The starting design was a 121-residue nanobody set against the globin domain of Dictyostelium discoideum flavohemoprotein B. All structures and effects on binding were computed from predictions of the interface, not measured. Residues are numbered sequentially along each chain, not by an antibody scheme.

Target: MLSQKSIQIIKSTVPLLEKYGVEITSLFYKNMFEAQPQFLNIFNHSNQRNQKQPVALANTILQSAIHIEKLNEINLMPIVHKHVALGITPEMYPIVGAHLLGAMKTVMQDEATPEIMAAWTEAYRAVAQAFMDAEE

Starting nanobody: EVQLVESGGGLVQPGGSLTLSCAASGFTYIVLVSAWYRQAPGKKRELVAGISSGGRTTYMDSVKGRFTISRDNAKNSVYLQMNSLRAEDTAVYYCARLYLPRGGRYLEFHWGQGTLVTVSS

Predicted complex (target, then binder):
């Protein structure tokens, strides 16, 4: 469960996510695959382009920030089932989180204050823990 | 548009070696990972080996120490050296790439046509 302080800090980052969101997610994917090439195996492998993944993720992060107070109300099971079907394991969530939060800090630079990074770290951990609990 | 062309497949005896090659053509892009997958009859396609843009590699457990993935950036090519081949290595081998297109805010994943490797017992 997120603290009220963290909820307010996360909502305050909405303008930054509108400005930097796609840059953050593009850097996240670049850094993640540089360090973790084995994660390639969990991506959709259709012969059609996987166009939009950074944009889609950036919009998901933006919408999550806008509606962060509803985090505890979201039914995650459809998303969890999709992740399990792709072979995502609980051990991957901390690794993915480190790259995502690292990309956020890198792109936002001085605007990613310690308070902002702590709030987003708390939010990511809450979501990841819910996913890991559901996967068992 | 990127095109991937595999070559080097064929029939080989157990314990033998093959080198697979994958040449890419098309516009210059940021390649994030180059990889080899394989699919045996009746089985799912599986990641055999991958190499990131910075040279970090990964291998499936059953091929570690026997297979080596490498790149030649000047030739826009990726190779899979396969040594100590076993019957269970028989499969169609596919070259794949994950990349960011020029001006791209999207990821693209692309397969080649595949090349058959048969290891006769």
């Amino acid at each position: 469960m997120l603290s009220q302080k963290s909820i307010q800090i996360i909502k305050s980052t909405v303008p930054l996510l509108e400005k930097y969101g796609v840059e953050i997610t593009s850097l996240f994917y670049k850094n993640m695959f540089e360090a973790q090439p084995q994660f390639l195996n969990i991506f959709n492998h259709s012969n059609q382009r996987n166009q939009k993944q950074p944009v889609a993720l950036a919009n998901t992060i933006l919408q999550s920030a806008i509606h962060i107070e509803k985090l505890n109300e979201i039914n995650l099971m459809p998303i969890v089932h999709k992740h399990v079907a792709l072979g995502i394991t609980p051990e991957m969530y901390p690794i993915v989180g480190a790259h995502l939060l690292g990309a956020m800090k890198t792109v936002m630079q001085d605007e990613a204050t310690p308070e902002i990074m702590a709030a987003w770290t708390e939010a990511y951990r809450a979501v990841a823990q819910a996913f890991m609990d559901a996967e068992e | 548009e990127v095109q991937l062309v595999e070559s080097g497949g064929g029939l080989v005896q157990p314990g033998g070696s093959l080198t697979l090659s994958c040449a890419a053509s098309g516009f210059t892009y940021i390649v994030l990972v180059s990889a080899w997958y394989r699919q045996a009859p009746g089985k799912k396609r599986e990641l055999v080996a991958g190499i990131s843009s910075g040279g970090r590699t990964t291998y499936m457990d059953s091929v570690k120490g026997r297979f080596t993935i490498s790149r030649d950036n000047a030739k826009n090519s990726v190779y899979l050296q396969m040594n100590s081949l076993r019957a269970e290595d028989t499969a169609v081998y596919y070259c794949a790439r994950l990349y960011l297109p020029r001006g791209g805010r999207y990821l693209e994943f692309h397969w080649g046509q595949g090349t058959l490797v048969t290891v006769s017992s």

The nanobody's CDR1 lay against target K30, F33, P37 and L40, while CDR2 hydrogen-bonded to target E34 and A35. CDR3 shared the hydrophobic patch at target F33 and L40 and reached the loop bearing R49 and K52. Framework residues Y37 and W111 met target H45.

## Mutant 1: Y106D

In CDR3, Y106 rested against target K52. The predicted affinity conferred by Y106D roughly equalled that of the starting design, which remained the current lead. Aspartate kept the lysine contact but formed no salt bridge, suggesting that the ring was dispensable and the charge added little.

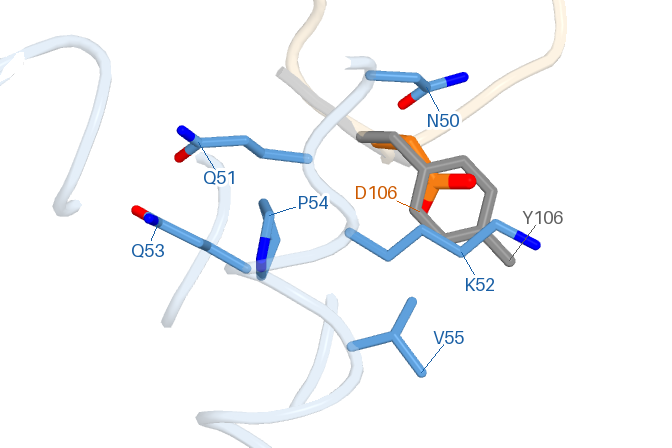
Y106D near target Q51, K52 and Q53, with the old side chain gray, the new one orange and target residues blue. The close-ups each come from a single predicted structure, whose polar contacts are dashed; the text goes by what most predictions agree on, which may be fewer bonds.

## Mutant 2: I30E, T58S, F109L

Binder I30 had no stable partner, T58 touched target P37 and Q38, and F109 touched target L40 and H45. After I30E, T58S and F109L, the predicted affinity was far higher, and all three were carried forward. E30 formed a salt bridge with target K30, S58 retained target Q38, and L109 only grazed target L40, Q48 and R49. The new charge pair plausibly helped, although another, between binder E108 and target R49, was lost and no mutation was isolated.

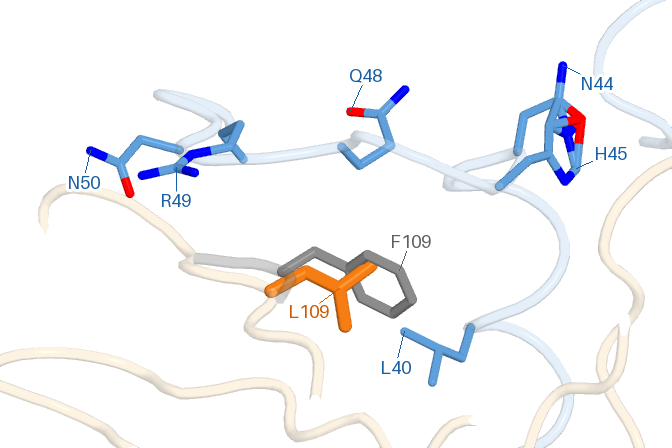
F109L near target L40, H45, Q48 and R49.

## Mutant 3: L109H

L109 sat loosely beside target L40, Q48 and R49. The L109H mutant was expected to bind far less avidly than the current lead and was discarded. Histidine met target F43, while neighbouring CDR3 residues lost target K52 and P54. A polar ring may have suited this partly hydrophobic site poorly.

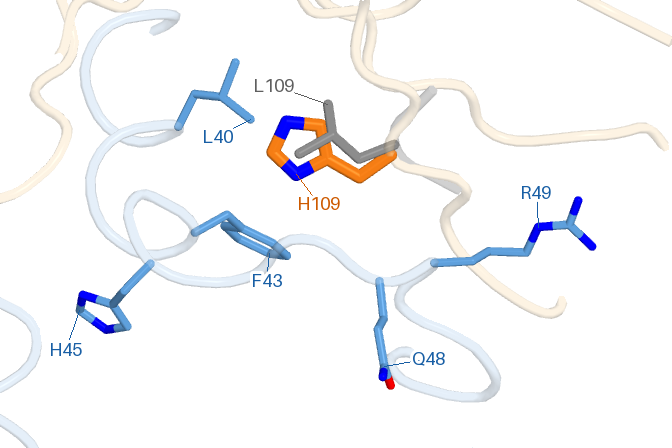
L109H near target L40, F43 and R49.

## Mutant 4: R105E

In CDR3, R105 leaned on target V55. The computed affinity conferred by R105E trailed that of the current lead, so arginine stayed. Glutamate merely brushed target V22, V55 and A56, and binder Y106 and L107 lost contacts. Its shorter chain probably offered the valine less nonpolar surface.

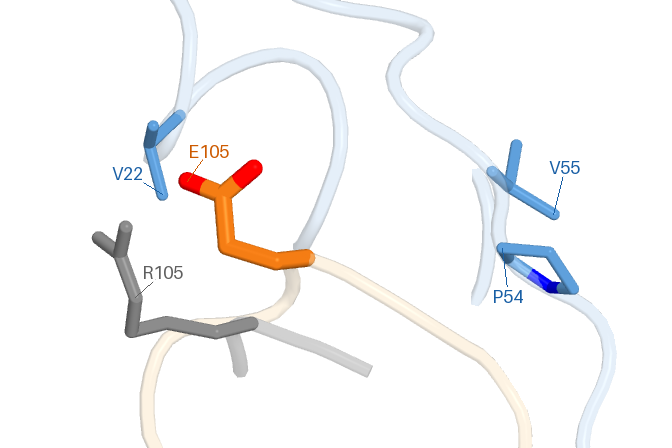
R105E near target V22, P54 and V55.

## Mutant 5: Y106S

Binder Y106 still lay against target K52. After Y106S, the modelled affinity was slightly higher, and serine was adopted. It kept the same partner, again suggesting that the ring was unnecessary, but the contacts did not explain the small gain.

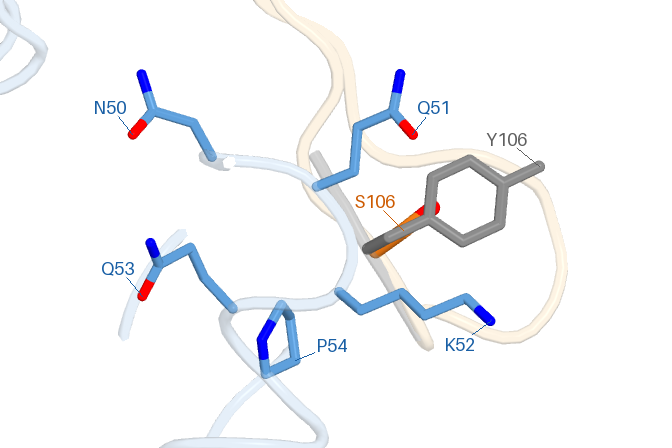
Y106S near target Q51, K52 and Q53.

## Mutant 6: R56L, S58N, L98G

Binder R56 hydrogen-bonded to the backbone of target A35, S58 touched target Q38, and L98 covered target F33 and L40. The mutant combining R56L, S58N and L98G was predicted to bind far less avidly than the current lead and was rejected. It could not be placed reliably on the target. Losing the arginine's hydrogen bond or the leucine's hydrophobic bulk could have contributed.

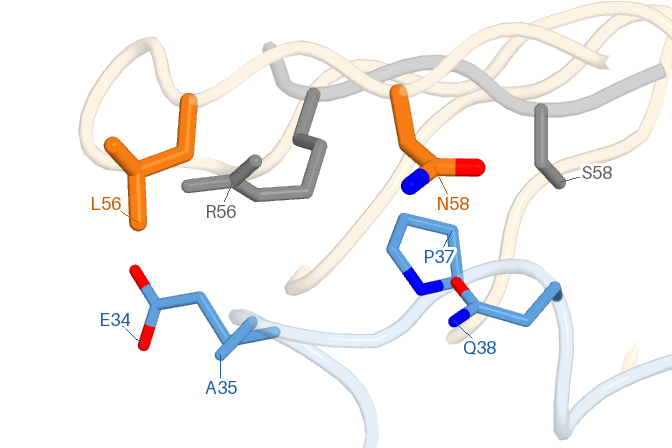
R56L and S58N with target E34, A35, P37 and Q38.

## Mutant 7: S53G

In CDR2, S53 hydrogen-bonded to target E34 through both backbone and side chain. The predicted affinity conferred by S53G about matched that of the current lead, which was retained. Glycine made only faint contact with that glutamate; gains elsewhere, including a salt bridge from binder E1 to target R49, may have compensated.

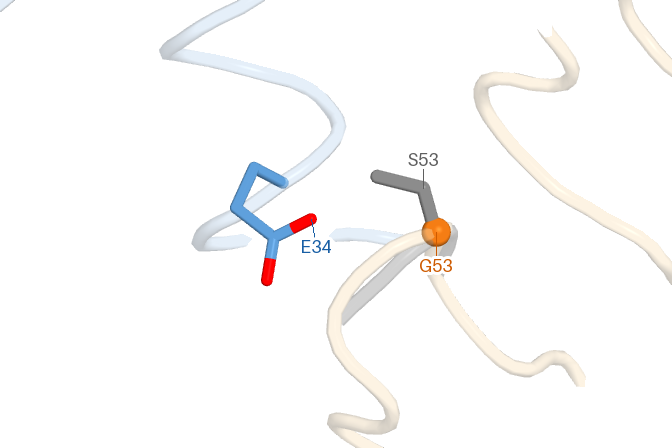
S53G beside target E34.

## Mutant 8: S53G, P101G, R102P

S53G, at the contact with target E34, was next combined with P101G and R102P, at CDR3 positions lacking consistent partners. After these mutations, the computed affinity was higher, and the mutant became the current lead. G53 kept a backbone hydrogen bond to target E34, and framework R45 gained one to target N44. G101 and P102 remained unengaged, so any contribution from them probably came through loop shape.

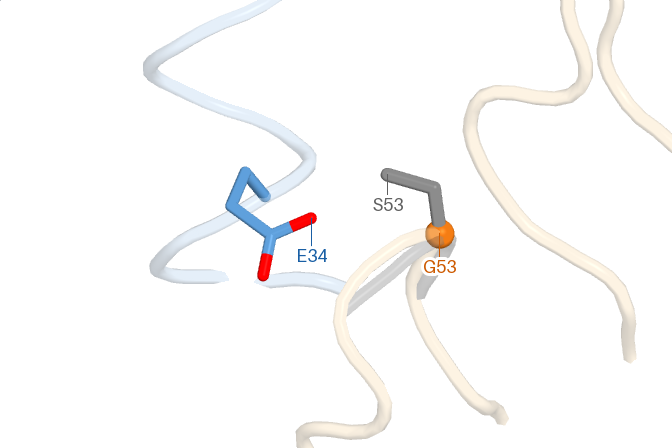
S53G with target E34.

## Mutant 9: L100S, R105F, H110E

Binder L100 and H110 lightly touched target S26 and R49, respectively, while R105 contacted target V55. The mutant carrying L100S, R105F and H110E was expected to bind much less avidly than the current lead and was dropped. S100 remained marginal, F105 met target V22 and V55, and E110 formed a salt bridge with target R49. These apparent gains did not explain the result, although contacts with target Q38 and Q53 were lost elsewhere.

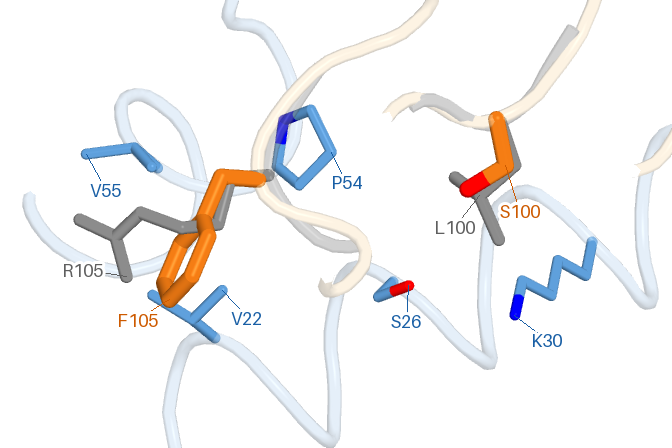
R105F and L100S near target V22, S26, K30 and V55.

## Mutant 10: E30D, V33S, S58Y

Binder E30 paired with target K30, V33 nestled against target F33, P37 and L40, and S58 touched target Q38. After E30D, V33S and S58Y, the predicted affinity was lower, and none was kept. D30 lost the salt bridge, S33 retained target L40 and hydrogen-bonded to the backbone of target F33, and Y58 contacted target P37 and Q38. Aspartate's shorter reach and the loss of valine's nonpolar surface were both plausible causes.

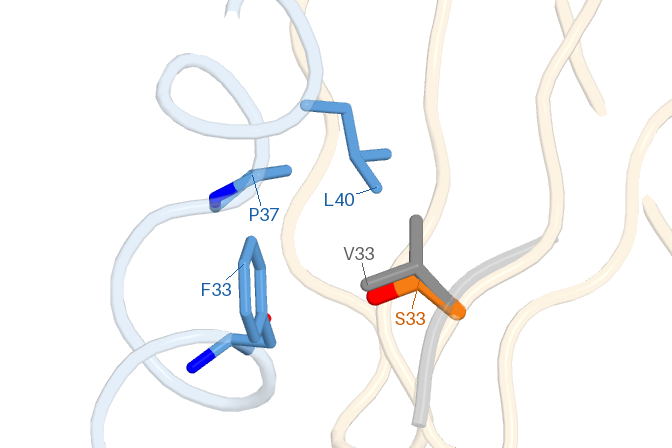
V33S near target F33, P37 and L40.

## Mutant 11: S58Y

Binder S58, adjoining target Q38, was then mutated alone. The S58Y mutant was predicted to bind about as well as the current lead, so serine remained. Tyrosine kept the same partner, suggesting room for bulk here and implicating E30D, V33S or both in the preceding decline.

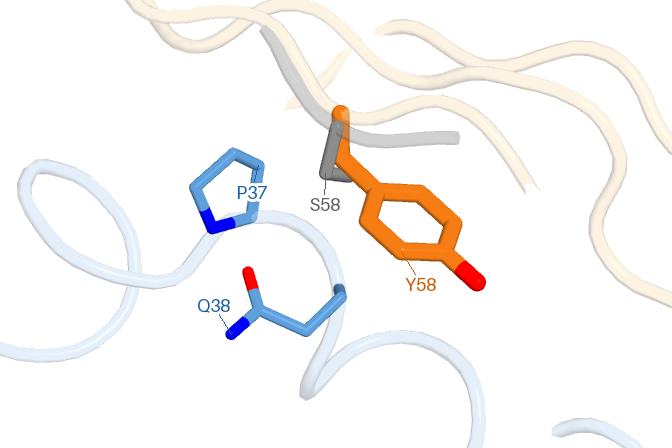
S58Y beside target P37 and Q38.

## Mutant 12: E30S, G53S, L109F

Binder E30 engaged target K30, G53 bonded to target E34, and L109 touched target F43 while sharing a backbone hydrogen bond with target R49. The modelled affinity conferred by E30S, G53S and L109F trailed that of the current lead, which stood. S53 regained its side-chain hydrogen bond, but S30 lost the salt bridge, and F109 met target L40, F43 and Q48 without the backbone bond. Either loss could have outweighed the gain.

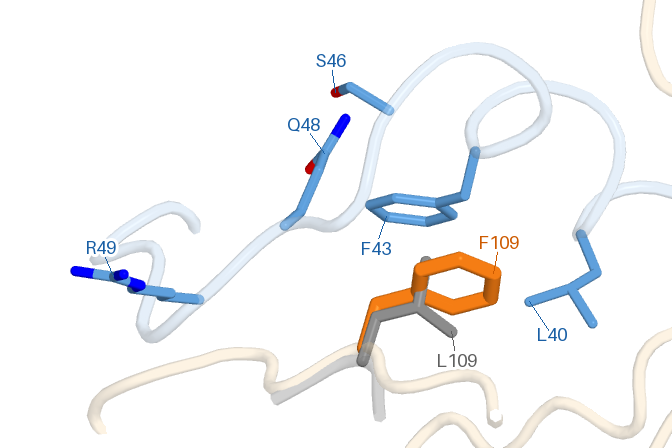
L109F near target L40, F43, Q48 and R49.

## Mutant 13: G50W, G104N, L109V

Binder G50 skimmed target P37, G104 skimmed target V22, S26 and P54, and L109 engaged target F43 and R49. After G50W, G104N and L109V, the computed affinity was far lower, and the mutant was set aside. W50 pressed against target P37, N104 bonded to target S26, and the V109 backbone bonded to target N47 instead of R49. Binder L32 and V33 lost hydrophobic contacts, perhaps because bulk replacing the glycines displaced CDR1.

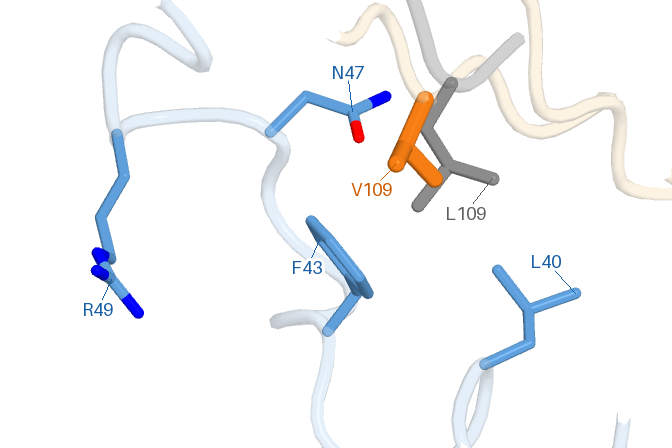
L109V near target L40, F43, N47 and R49.

## Mutant 14: S52L, S58H, S106Q

Binder S52 hydrogen-bonded to both backbone and side chain of target E34, while S58 and S106 touched target Q38 and K52, respectively. The mutant bearing S52L, S58H and S106Q was expected to bind far less avidly than the current lead and was not kept. The nanobody shifted, leaving L52 against target E34, H58 against target P37, and Q106 against target N50 and K52. Leucine lacks serine's hydroxyl, which may have loosened CDR2, though its effect was not isolated.

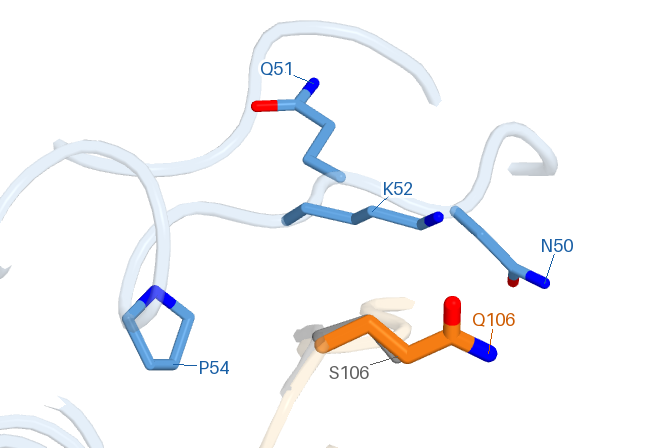
S106Q near target N50, Q51 and K52.

## Mutant 15: T28I

In CDR1, T28 made no lasting target contact. The predicted affinity conferred by T28I fell far short of that of the current lead, so threonine stayed. Isoleucine also found no partner, yet binder E30, L32 and V33 lost contacts with target K30 and F33, suggesting an indirect effect on CDR1 conformation.

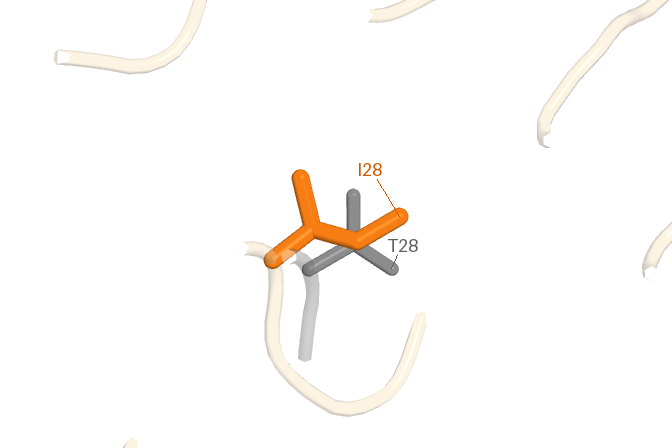
T28I, with no target residue close enough to be drawn.

## The final design and the target's preferences

Mutant 8 was the best design overall, with predicted binding far stronger than at the start. It carried I30E, S53G, T58S, P101G, R102P, Y106S and F109L.

Final nanobody: EVQLVESGGGLVQPGGSLTLSCAASGFTYEVLVSAWYRQAPGKKRELVAGISGGGRTSYMDSVKGRFTISRDNAKNSVYLQMNSLRAEDTAVYYCARLYLGPGGRSLELHWGQGTLVTVSS

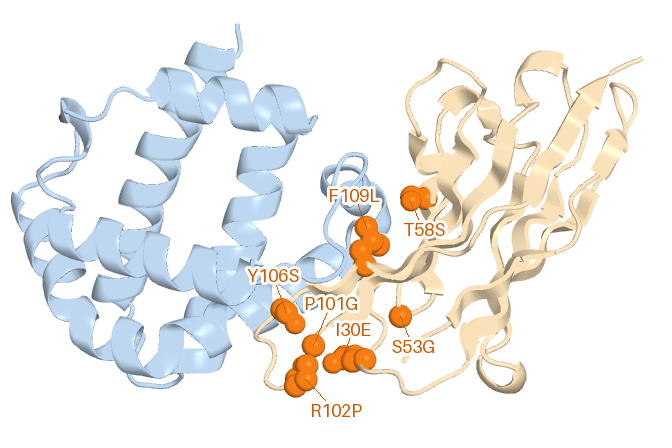
The final complex, with the target pale blue, the binder pale orange and side chains differing from the start as orange spheres.

The predictions favored a binder that covered target F33, L40 and F43 with aliphatic side chains at positions 32, 33, 98 and 109. Around that core they favored glutamate at 30, reaching target K30; small residues at 52–54, hydrogen-bonding to target E34; and arginines at 56 and 105, against target A35 and V55. Binder L107 rested on target Y29 and P54, position 58 accepted serine or tyrosine, and 106 slightly preferred serine.

The clearest mutations to avoid, each predicted to weaken binding alone, were L109H, T28I and, less severely, R105E. Combined mutants argued more tentatively against shortening binder E30, removing hydrophobic bulk at 33 or 98, and enlarging positions 50, 52 or 104.